# Design review: a minibinder for a glycoside hydrolase family 3 protein

The target is a glycoside hydrolase family 3 N-terminal domain-containing protein from Streptomycetaceae.

Target sequence: MPYRAAISAGTKLVMLSWAVYPALDADRPAGLSPIVVGELRNRLGFQGVTVTDALEAGALRDYGSTAERAVLATGAGMDLILCSARDADQGDEAVVALSEALADGTLDGASFDAGARRVNALRGSLS

Starting binder, 65 residues: MRRYRVYYADPDNPPPLPDNPDAEYVPVERVFGDDEDAYAEFDPRTDRLYIYYDGRVVYVQFEDD

In silico complex, binder last:
Amino acid sequence: MPYRAAISAGTKLVMLSWAVYPALDADRPAGLSPIVVGELRNRLGFQGVTVTDALEAGALRDYGSTAERAVLATGAGMDLILCSARDADQGDEAVVALSEALADGTLDGASFDAGARRVNALRGSLS
Amino acid sequence: MRRYRVYYADPDNPPPLPDNPDAEYVPVERVFGDDEDAYAEFDPRTDRLYIYYDGRVVYVQFEDD
Repeated sequence: MPYRAAISAGTKLVMLSWAVYPALDADRPAGLSPIVVGELRNRLGFQGVTVTDALEAGALRDYGSTAERAVLATGAGMDLILCSARDADQGDEAVVALSEALADGTLDGASFDAGARRVNALRGSLS
Repeated sequence: MRRYRVYYADPDNPPPLPDNPDAEYVPVERVFGDDEDAYAEFDPRTDRLYIYYDGRVVYVQFEDD
């Protein structure tokens, strides 16, 4: 299984796919796994922006709607949630679901705000 | 703190790609997996970060507060 133990110095964006890496988490795809995201943040020390693969991917068929998948990815610690659906309603539904999950405590507000700060820090590092 | 919005590709109406020689290449690393390469480009004229992966494009639109 291809698993990199290091990240290039100064890397700003890491994309996590929907592959399962049993050595880390045998149950969840990487972008939905707090364990995999935690490995990236804590062991590998990545402080930049994480970005998902497309939420509508067939690998995620068992994880509910695109909106529910957005909540799961955000809850795992992912910062940029890519819903590259051909239907703009999927993006709108994901935003509503994230807002509702923040309001009812399903998502931790401080963790969500830390993700937004990372995206803003990325922007600040660009010309 | 800048506000930002994510805009998703519509394959029938893709967003305009950067036509700016000053667009900044931003590497995207894939630590887990061996999927096709991903990368990004930041266009300072439009304040957009375009992310390219698996034949798709999305972009983050930054906004002044």

All structures and effects on binding here are computed predictions, not measurements.

## Loop and sheet contacts

Trial 1 applies Y4G+V28Q+V31A+V58L to the starting design, the first template. Binder Tyr4 rests on target Ala116 and Val119, and the three valines on target Leu13, Val14 and Leu82, respectively. The predicted direction for binding is steeply downward. No reliable pose emerges, plausibly because several hydrophobic contacts weaken together.

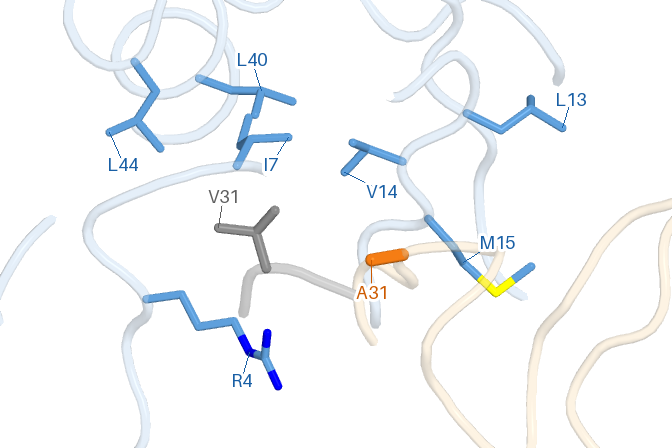
V31A overlaid on the earlier pose near target Ile7, Val14 and Leu40, with the old side chain gray, the new orange and the target blue. Here and below, any dashes link polar atoms that lie close in one sampled model; some don't hold up in repeat predictions, and the text doesn't count them.

Trial 2 makes Y8H+F42H. Binder Tyr8 touches target Cys83 and Ser84, while Phe42 lies against target Arg123 and Leu126. The pair appears to leave predicted binding about the same. Both histidines keep those contacts, suggesting that smaller rings suffice, and the template is unchanged.

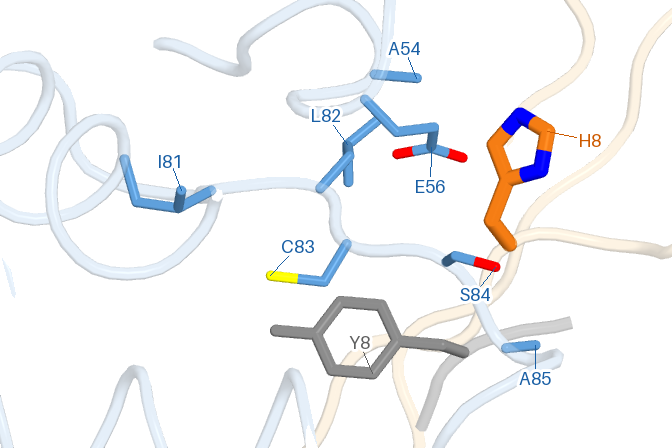
Y8H near target Cys83 and Ser84.

Trial 3 is R2Y+E29Y+L49F+D54H. Binder Arg2 touches target Asn120 and Arg123, Glu29 hydrogen-bonds to target Ser8 and Thr11, Leu49 grazes target Leu13, and Asp54 sits near target Asp53. The binder is expected to lose much affinity. Its placement becomes uncertain, and losing the glutamate's hydrogen bonds may outweigh relieving two like-charge pairings.

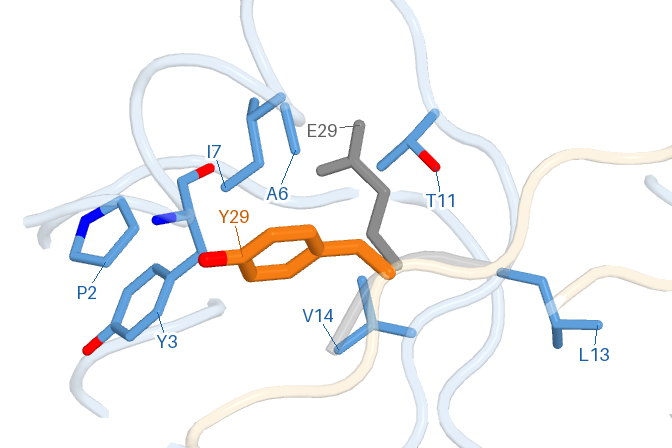
E29Y near target Ala6, Ile7 and Thr11.

Trial 4 makes F32L+A40L+F62L. Binder Phe32 nestles among target Tyr3, Leu16, Tyr21, Leu24 and Val36. On the binder's sheet, Ala40 brushes target Leu13, and Phe62 covers target Val119 and Arg123. Basically, this pushes predicted binding far down. The complex has no dependable pose, perhaps because leucines cannot replace the broad aromatic faces.

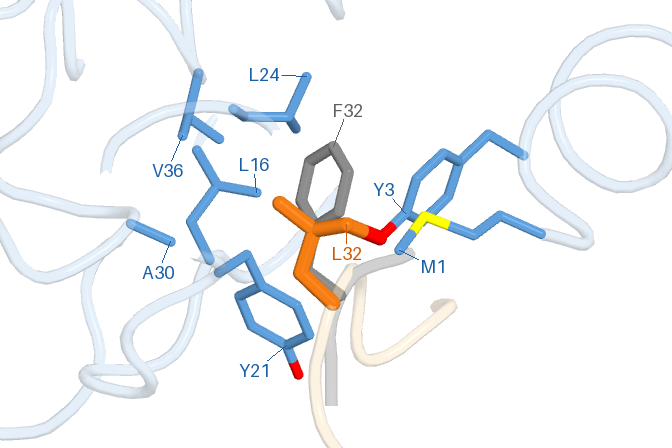
F32L near target Leu16, Tyr21 and Leu24.

Trial 5 introduces A9G+P11K+I51F. Binder Ala9 skims target Ala85, Pro11 touches target Arg86, and Ile51, on the third strand, only just reaches target Met15, Val51 and Leu80. The predicted direction is upward, and this becomes the template. Binder Phe51 packs against target Leu13, Val51, Leu80 and Leu82, while Gly9 and Lys11 form backbone hydrogen bonds with target Cys83 and Ser84. A better-filled hydrophobic patch and a more pliable loop may both contribute.

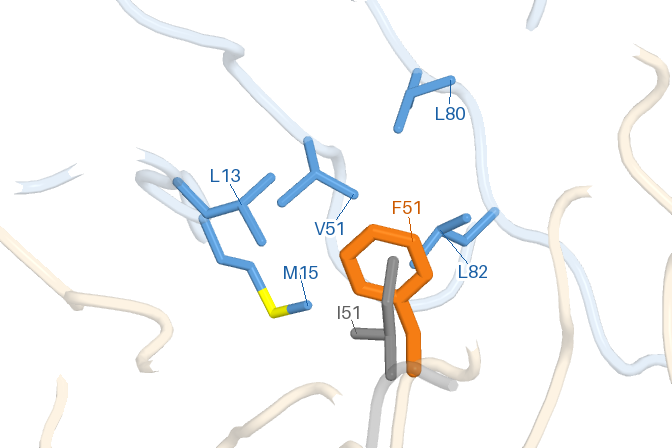
I51F among target Leu13, Val51, Leu80 and Leu82.

## Polar contacts and their neighbors

Trial 6 makes Y8K+D47F+R56K. Binder Tyr8 now touches target Ile81, Cys83, Gly91 and Ala94, while Asp47 and Arg56 form salt bridges with target Arg123 and Glu56. The set appears to impair modelled binding severely. No trustworthy pose remains. Phenylalanine cannot keep the bridge to target Arg123, which is one possible cause.

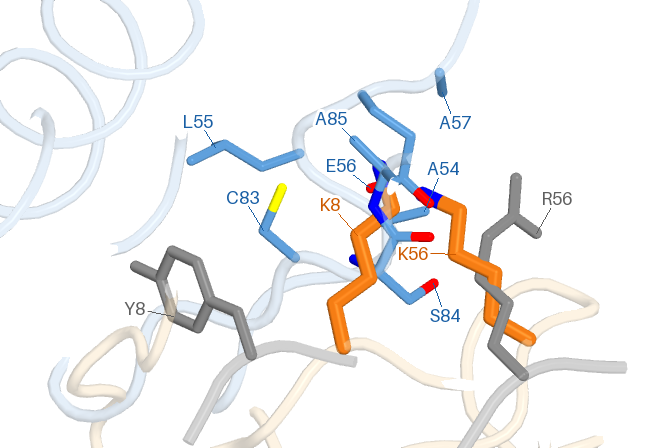
Y8K and R56K overlaid on the earlier pose near target Glu56, Cys83 and Ser84.

Trial 7 is M1R+E29D+F32Q. Binder Met1 hardly meets target Asn120, Glu29 bonds to target Ser8 and Thr11, and Phe32 fills its largely hydrophobic pocket. Affinity is expected to fall below the template's. Binder Arg1 finds no stable partner, Asp29 keeps its backbone pairing but loses the side-chain hydrogen bonds, and Gln32 touches only target Ser17. Aspartate is probably too short, and glutamine too polar.

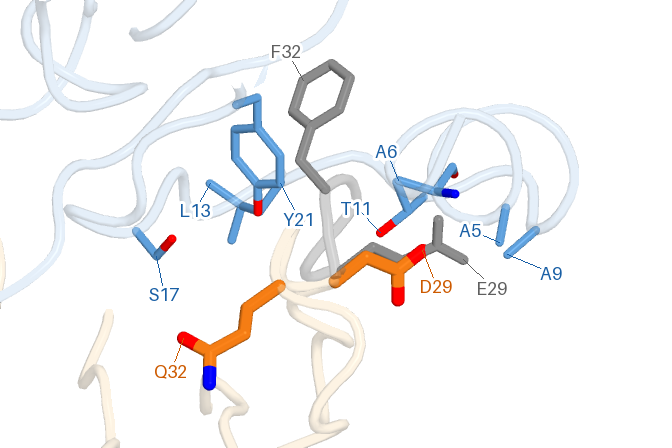
E29D and F32Q near target Ala6, Thr11 and Ser17.

Trial 8 combines Y8E+V28R+E29D. Binder Tyr8 and Glu29 start with the same partners, and Val28 lies on target Leu13 and Met15. In the prediction, this drives binding sharply downward. The pose is unresolved, but placing charges on nonpolar surfaces could add to the cost of shortening the glutamate.

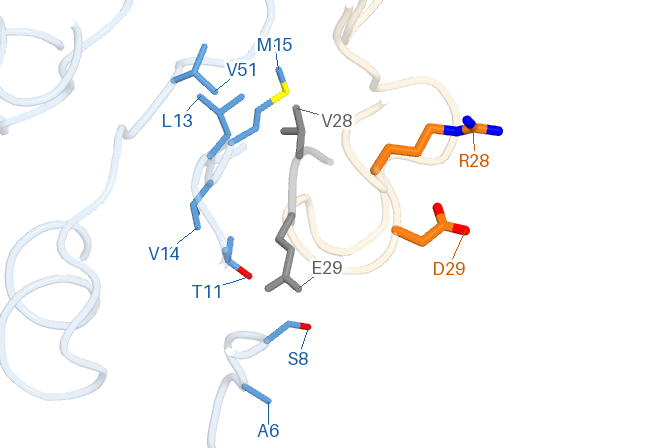
E29D and V28R overlaid on the earlier pose near target Thr11, Leu13 and Met15.

## The N-terminal segment and the central loop

Trial 9 makes R2E+D34I+L49F. Binder Arg2 has no steady partner, Asp34 grazes target Ser17 and Tyr21, and Leu49 grazes target Leu122 and Leu126. Predicted binding heads steeply downward. Binder Glu2 and Ile34 make no lasting contact, while Phe49 packs on target Leu13, Leu122 and Leu126. The pose shifts, however, and binder Tyr4 and Tyr8 lose contacts, so the added bulk may unseat other regions.

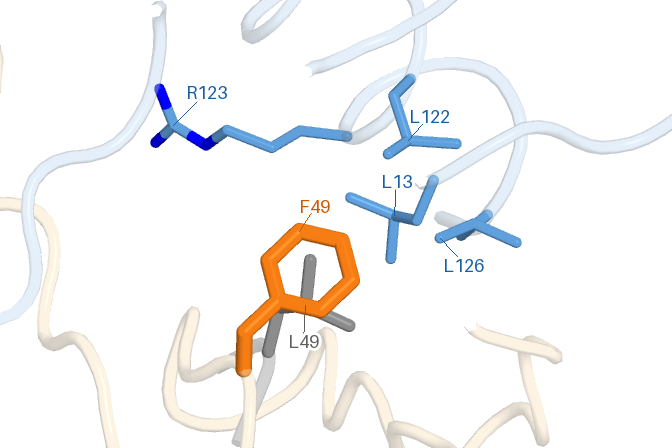
L49F near target Leu13, Leu122 and Leu126.

Trial 10 is R2P+Y7L+Y8R+V58F. Binder Arg2 and Tyr7 lack stable contacts, Tyr8 lies by target Cys83 and Gly91, and Val58, on the fourth strand, touches target Leu82 and Ser84. The set appears to improve predicted binding and becomes the template.

In a shifted pose, binder Pro2 packs on target Leu98, Ser99 and Phe112. Binder Leu7 covers target Leu80 and Leu82 and pairs its backbone with target Ile81 and Cys83. Binder Arg8 bridges to target Asp92, and Phe58 keeps the valine's partners. The strand-like pairing likely repays the contacts that binder Tyr4 loses, though no single mutation can take the credit.

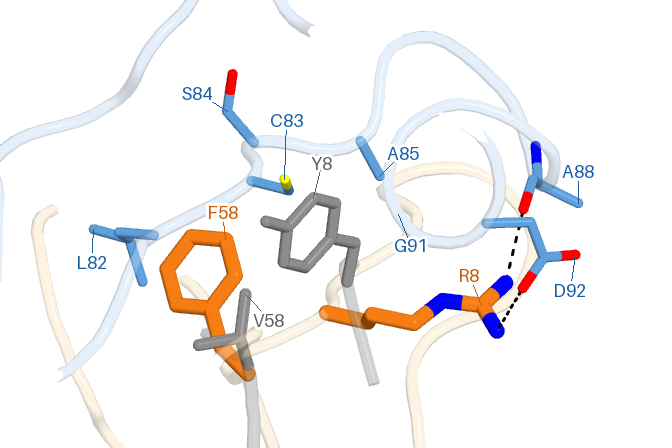
Y8R and V58F near target Leu82, Ser84, Gly91 and Asp92.

Trial 11 makes L7M+G9I+P27V+R30I. Binder Leu7 holds the contacts just described, Gly9 skims target Cys83 through Ala85, Pro27 brushes target Leu13, and Arg30 rests on target Met15. A large loss in affinity is predicted. Binder Met7 preserves the leucine's contacts, but the other replacements make little or none, and Glu29 lets go of target Ser8. The branched side chains may distort both loops.

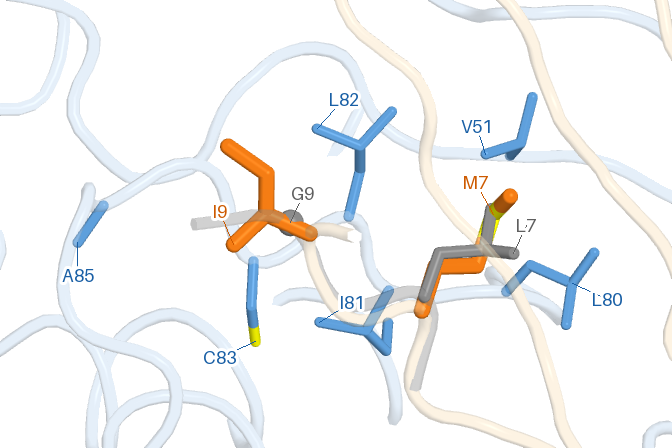
L7M and G9I near target Leu80, Leu82 and Cys83.

Trial 12 is R5H+R8S+G9K+G33Q. Binder Arg5 hydrogen-bonds to the backbone of target Met78, Asp79 and Phe112, and Arg8 pairs with target Asp92. Binder Gly9 passes target Ser84, and Gly33 bonds through its backbone to target Tyr21. Basically, modelled binding is pushed far down. The replacements make faint contact at most, and binder Pro2 loses some of its packing. The arginines' reach and charge probably help secure this segment.

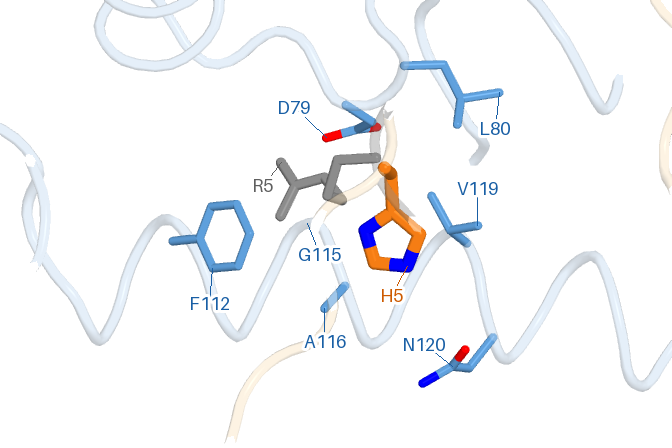
R5H near target Asp79, Phe112 and Gly115.

## Around target Met15 and the C-terminal helix

Trial 13 pairs E29Y+F62W. Binder Glu29 now bridges to target Arg4 as well as bonding to Ser8 and Thr11, and Phe62 rests on target Val119 and Arg123. The computed direction is strongly downward. Binder Trp62 keeps that packing and adds a hydrogen bond to target Asn120, but Tyr29 loses the glutamate's side-chain bonds. That loss is the likelier cause, though neither mutation is tested alone.

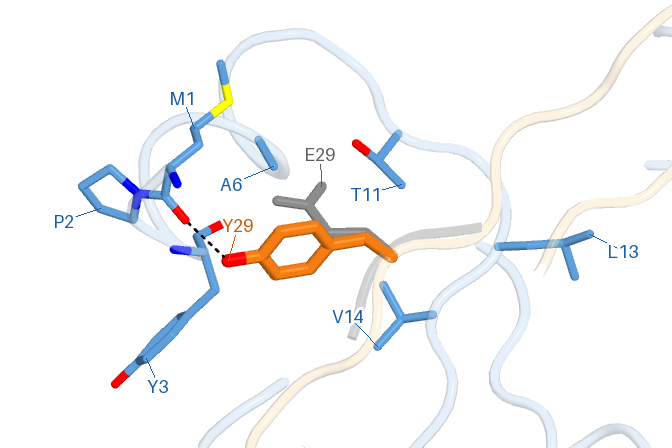
E29Y near target Ala6 and Thr11.

Trial 14 makes E24R+R30Y. Binder Glu24, on the first strand, touches target Leu126, and Arg30 touches target Met15. The pair appears to strengthen predicted binding and is carried forward. Both replacements keep the same partners, while binder Gly9 and Asp10 gain backbone hydrogen bonds with target Ser84 and Ala85. An aromatic ring may suit the methionine, but the local contacts do not explain the gain.

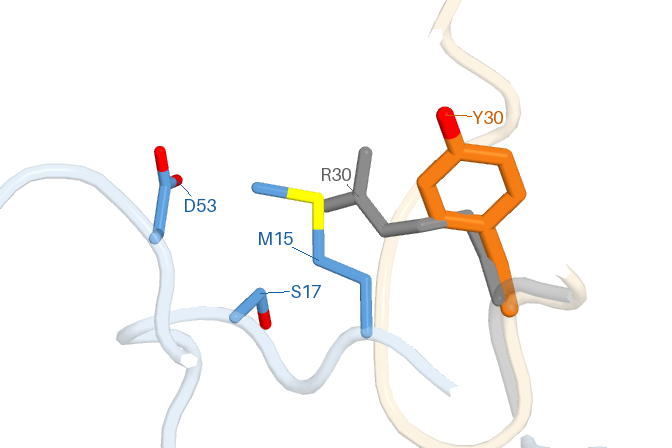
R30Y beside target Met15.

Trial 15 is A40S+F62Y. Binder Ala40 lightly touches target Leu13, and Phe62 sits on target Val119 and Arg123. Expected affinity falls far short of the template's. Binder Ser40 remains marginal, and Tyr62 adds a hydrogen bond to the backbone of target Val119. Contacts slip at binder Pro2, Arg3 and Gly9, hinting that the hydroxyls disturb the overall fit, though the cause is unclear.

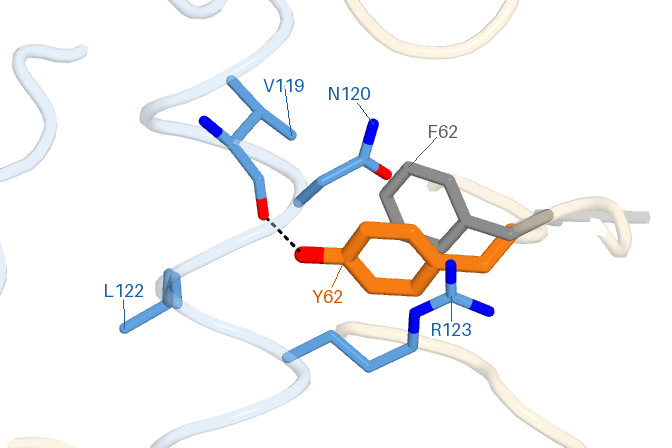
F62Y near target Val119 and Arg123.

## The target's Leu82 loop and Tyr21 pocket

Trial 16 makes V6D+Y53K+R56E+F58V. Binder Val6 packs on target Cys83, Gly91, Ala94 and Val95, and Tyr53 on target Met15, Asp53 and Leu82. Binder Arg56 lies against target Ala85 and Arg86, while Phe58 spans target Leu82 through Ala85. This sends predicted binding sharply down. The pose moves, and binder Lys53 bridges to target Asp53, but the other three replacements largely disengage. One salt bridge apparently cannot replace so much packing.

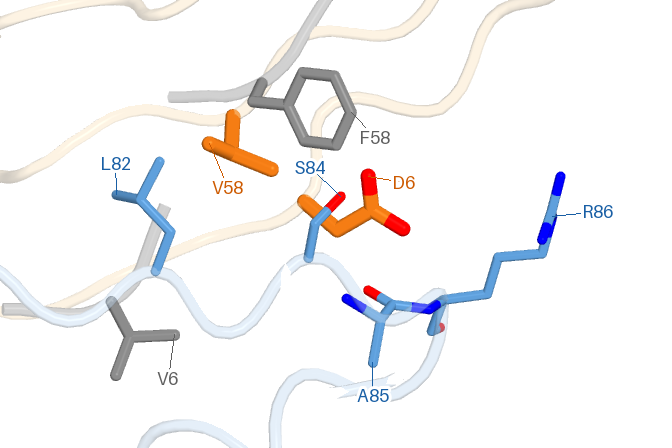
V6D and F58V near target Leu82, Ser84 and Ala85, with the old binder overlaid on the new pose.

Trial 17 is F32K+A40I+D47N. Binder Phe32 occupies the pocket by target Tyr21, Ala40 grazes target Leu13, and Asp47 bridges to target Arg123. The predicted direction is steeply downward. Binder Ile40 gains packing on target Leu13 and Leu122, but Lys32 leaves the pocket and Asn47 loses the salt bridge. Those two losses probably dominate.

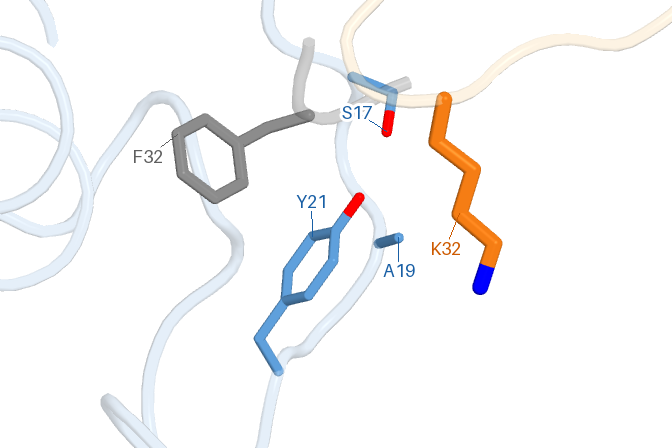
F32K near target Ser17 and Tyr21, with the old binder overlaid on the new pose.

## What the predictions favor

The best design comes from trial 14 and carries A9G+P11K+I51F, R2P+Y7L+Y8R+V58F and E24R+R30Y. It is predicted to bind far better than the start, with a confidently modelled interface.

Final binder: MPRYRVLRGDKDNPPPLPDNPDARYVPVEYVFGDDEDAYAEFDPRTDRLYFYYDGRVFYVQFEDD

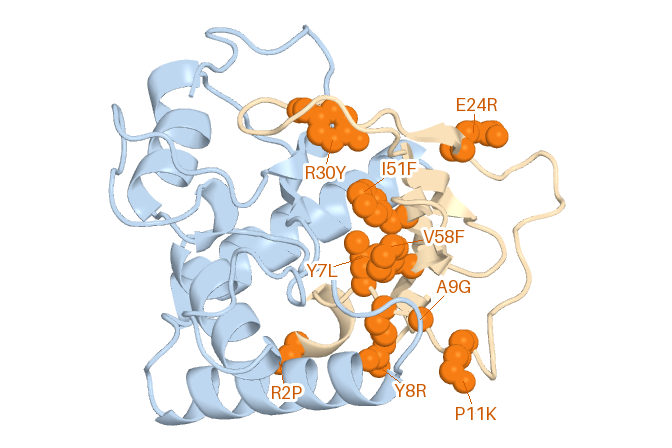
The final complex, with the target pale blue, the binder pale orange and the changed side chains as orange spheres.

The predictions favor an extended binder N-terminus that pairs its backbone with target Ile81 through Arg86. Along it, they prefer nonpolar side chains at binder positions 2, 6 and 7, glycine at 9, and arginines at 5 and 8 to reach target backbone carbonyls and Asp92.

Aromatic rings suit binder position 32, in the pocket by target Tyr21, and positions 51, 53 and 58, around target Met15 and Leu82. Binder Glu29 supplies the length and charge for target Arg4, Ser8 and Thr11. At target Arg123, the preferred partners are binder Asp47 and Phe62.

Avoid shrinking or charging the hydrophobic anchors, or trading established polar bonds for bulk. Every variant altering binder position 29, 32, 40, 47 or 62 is predicted to bind worse, although each carries other mutations too. A new local contact seems to be worth little when the N-terminal segment loosens in exchange.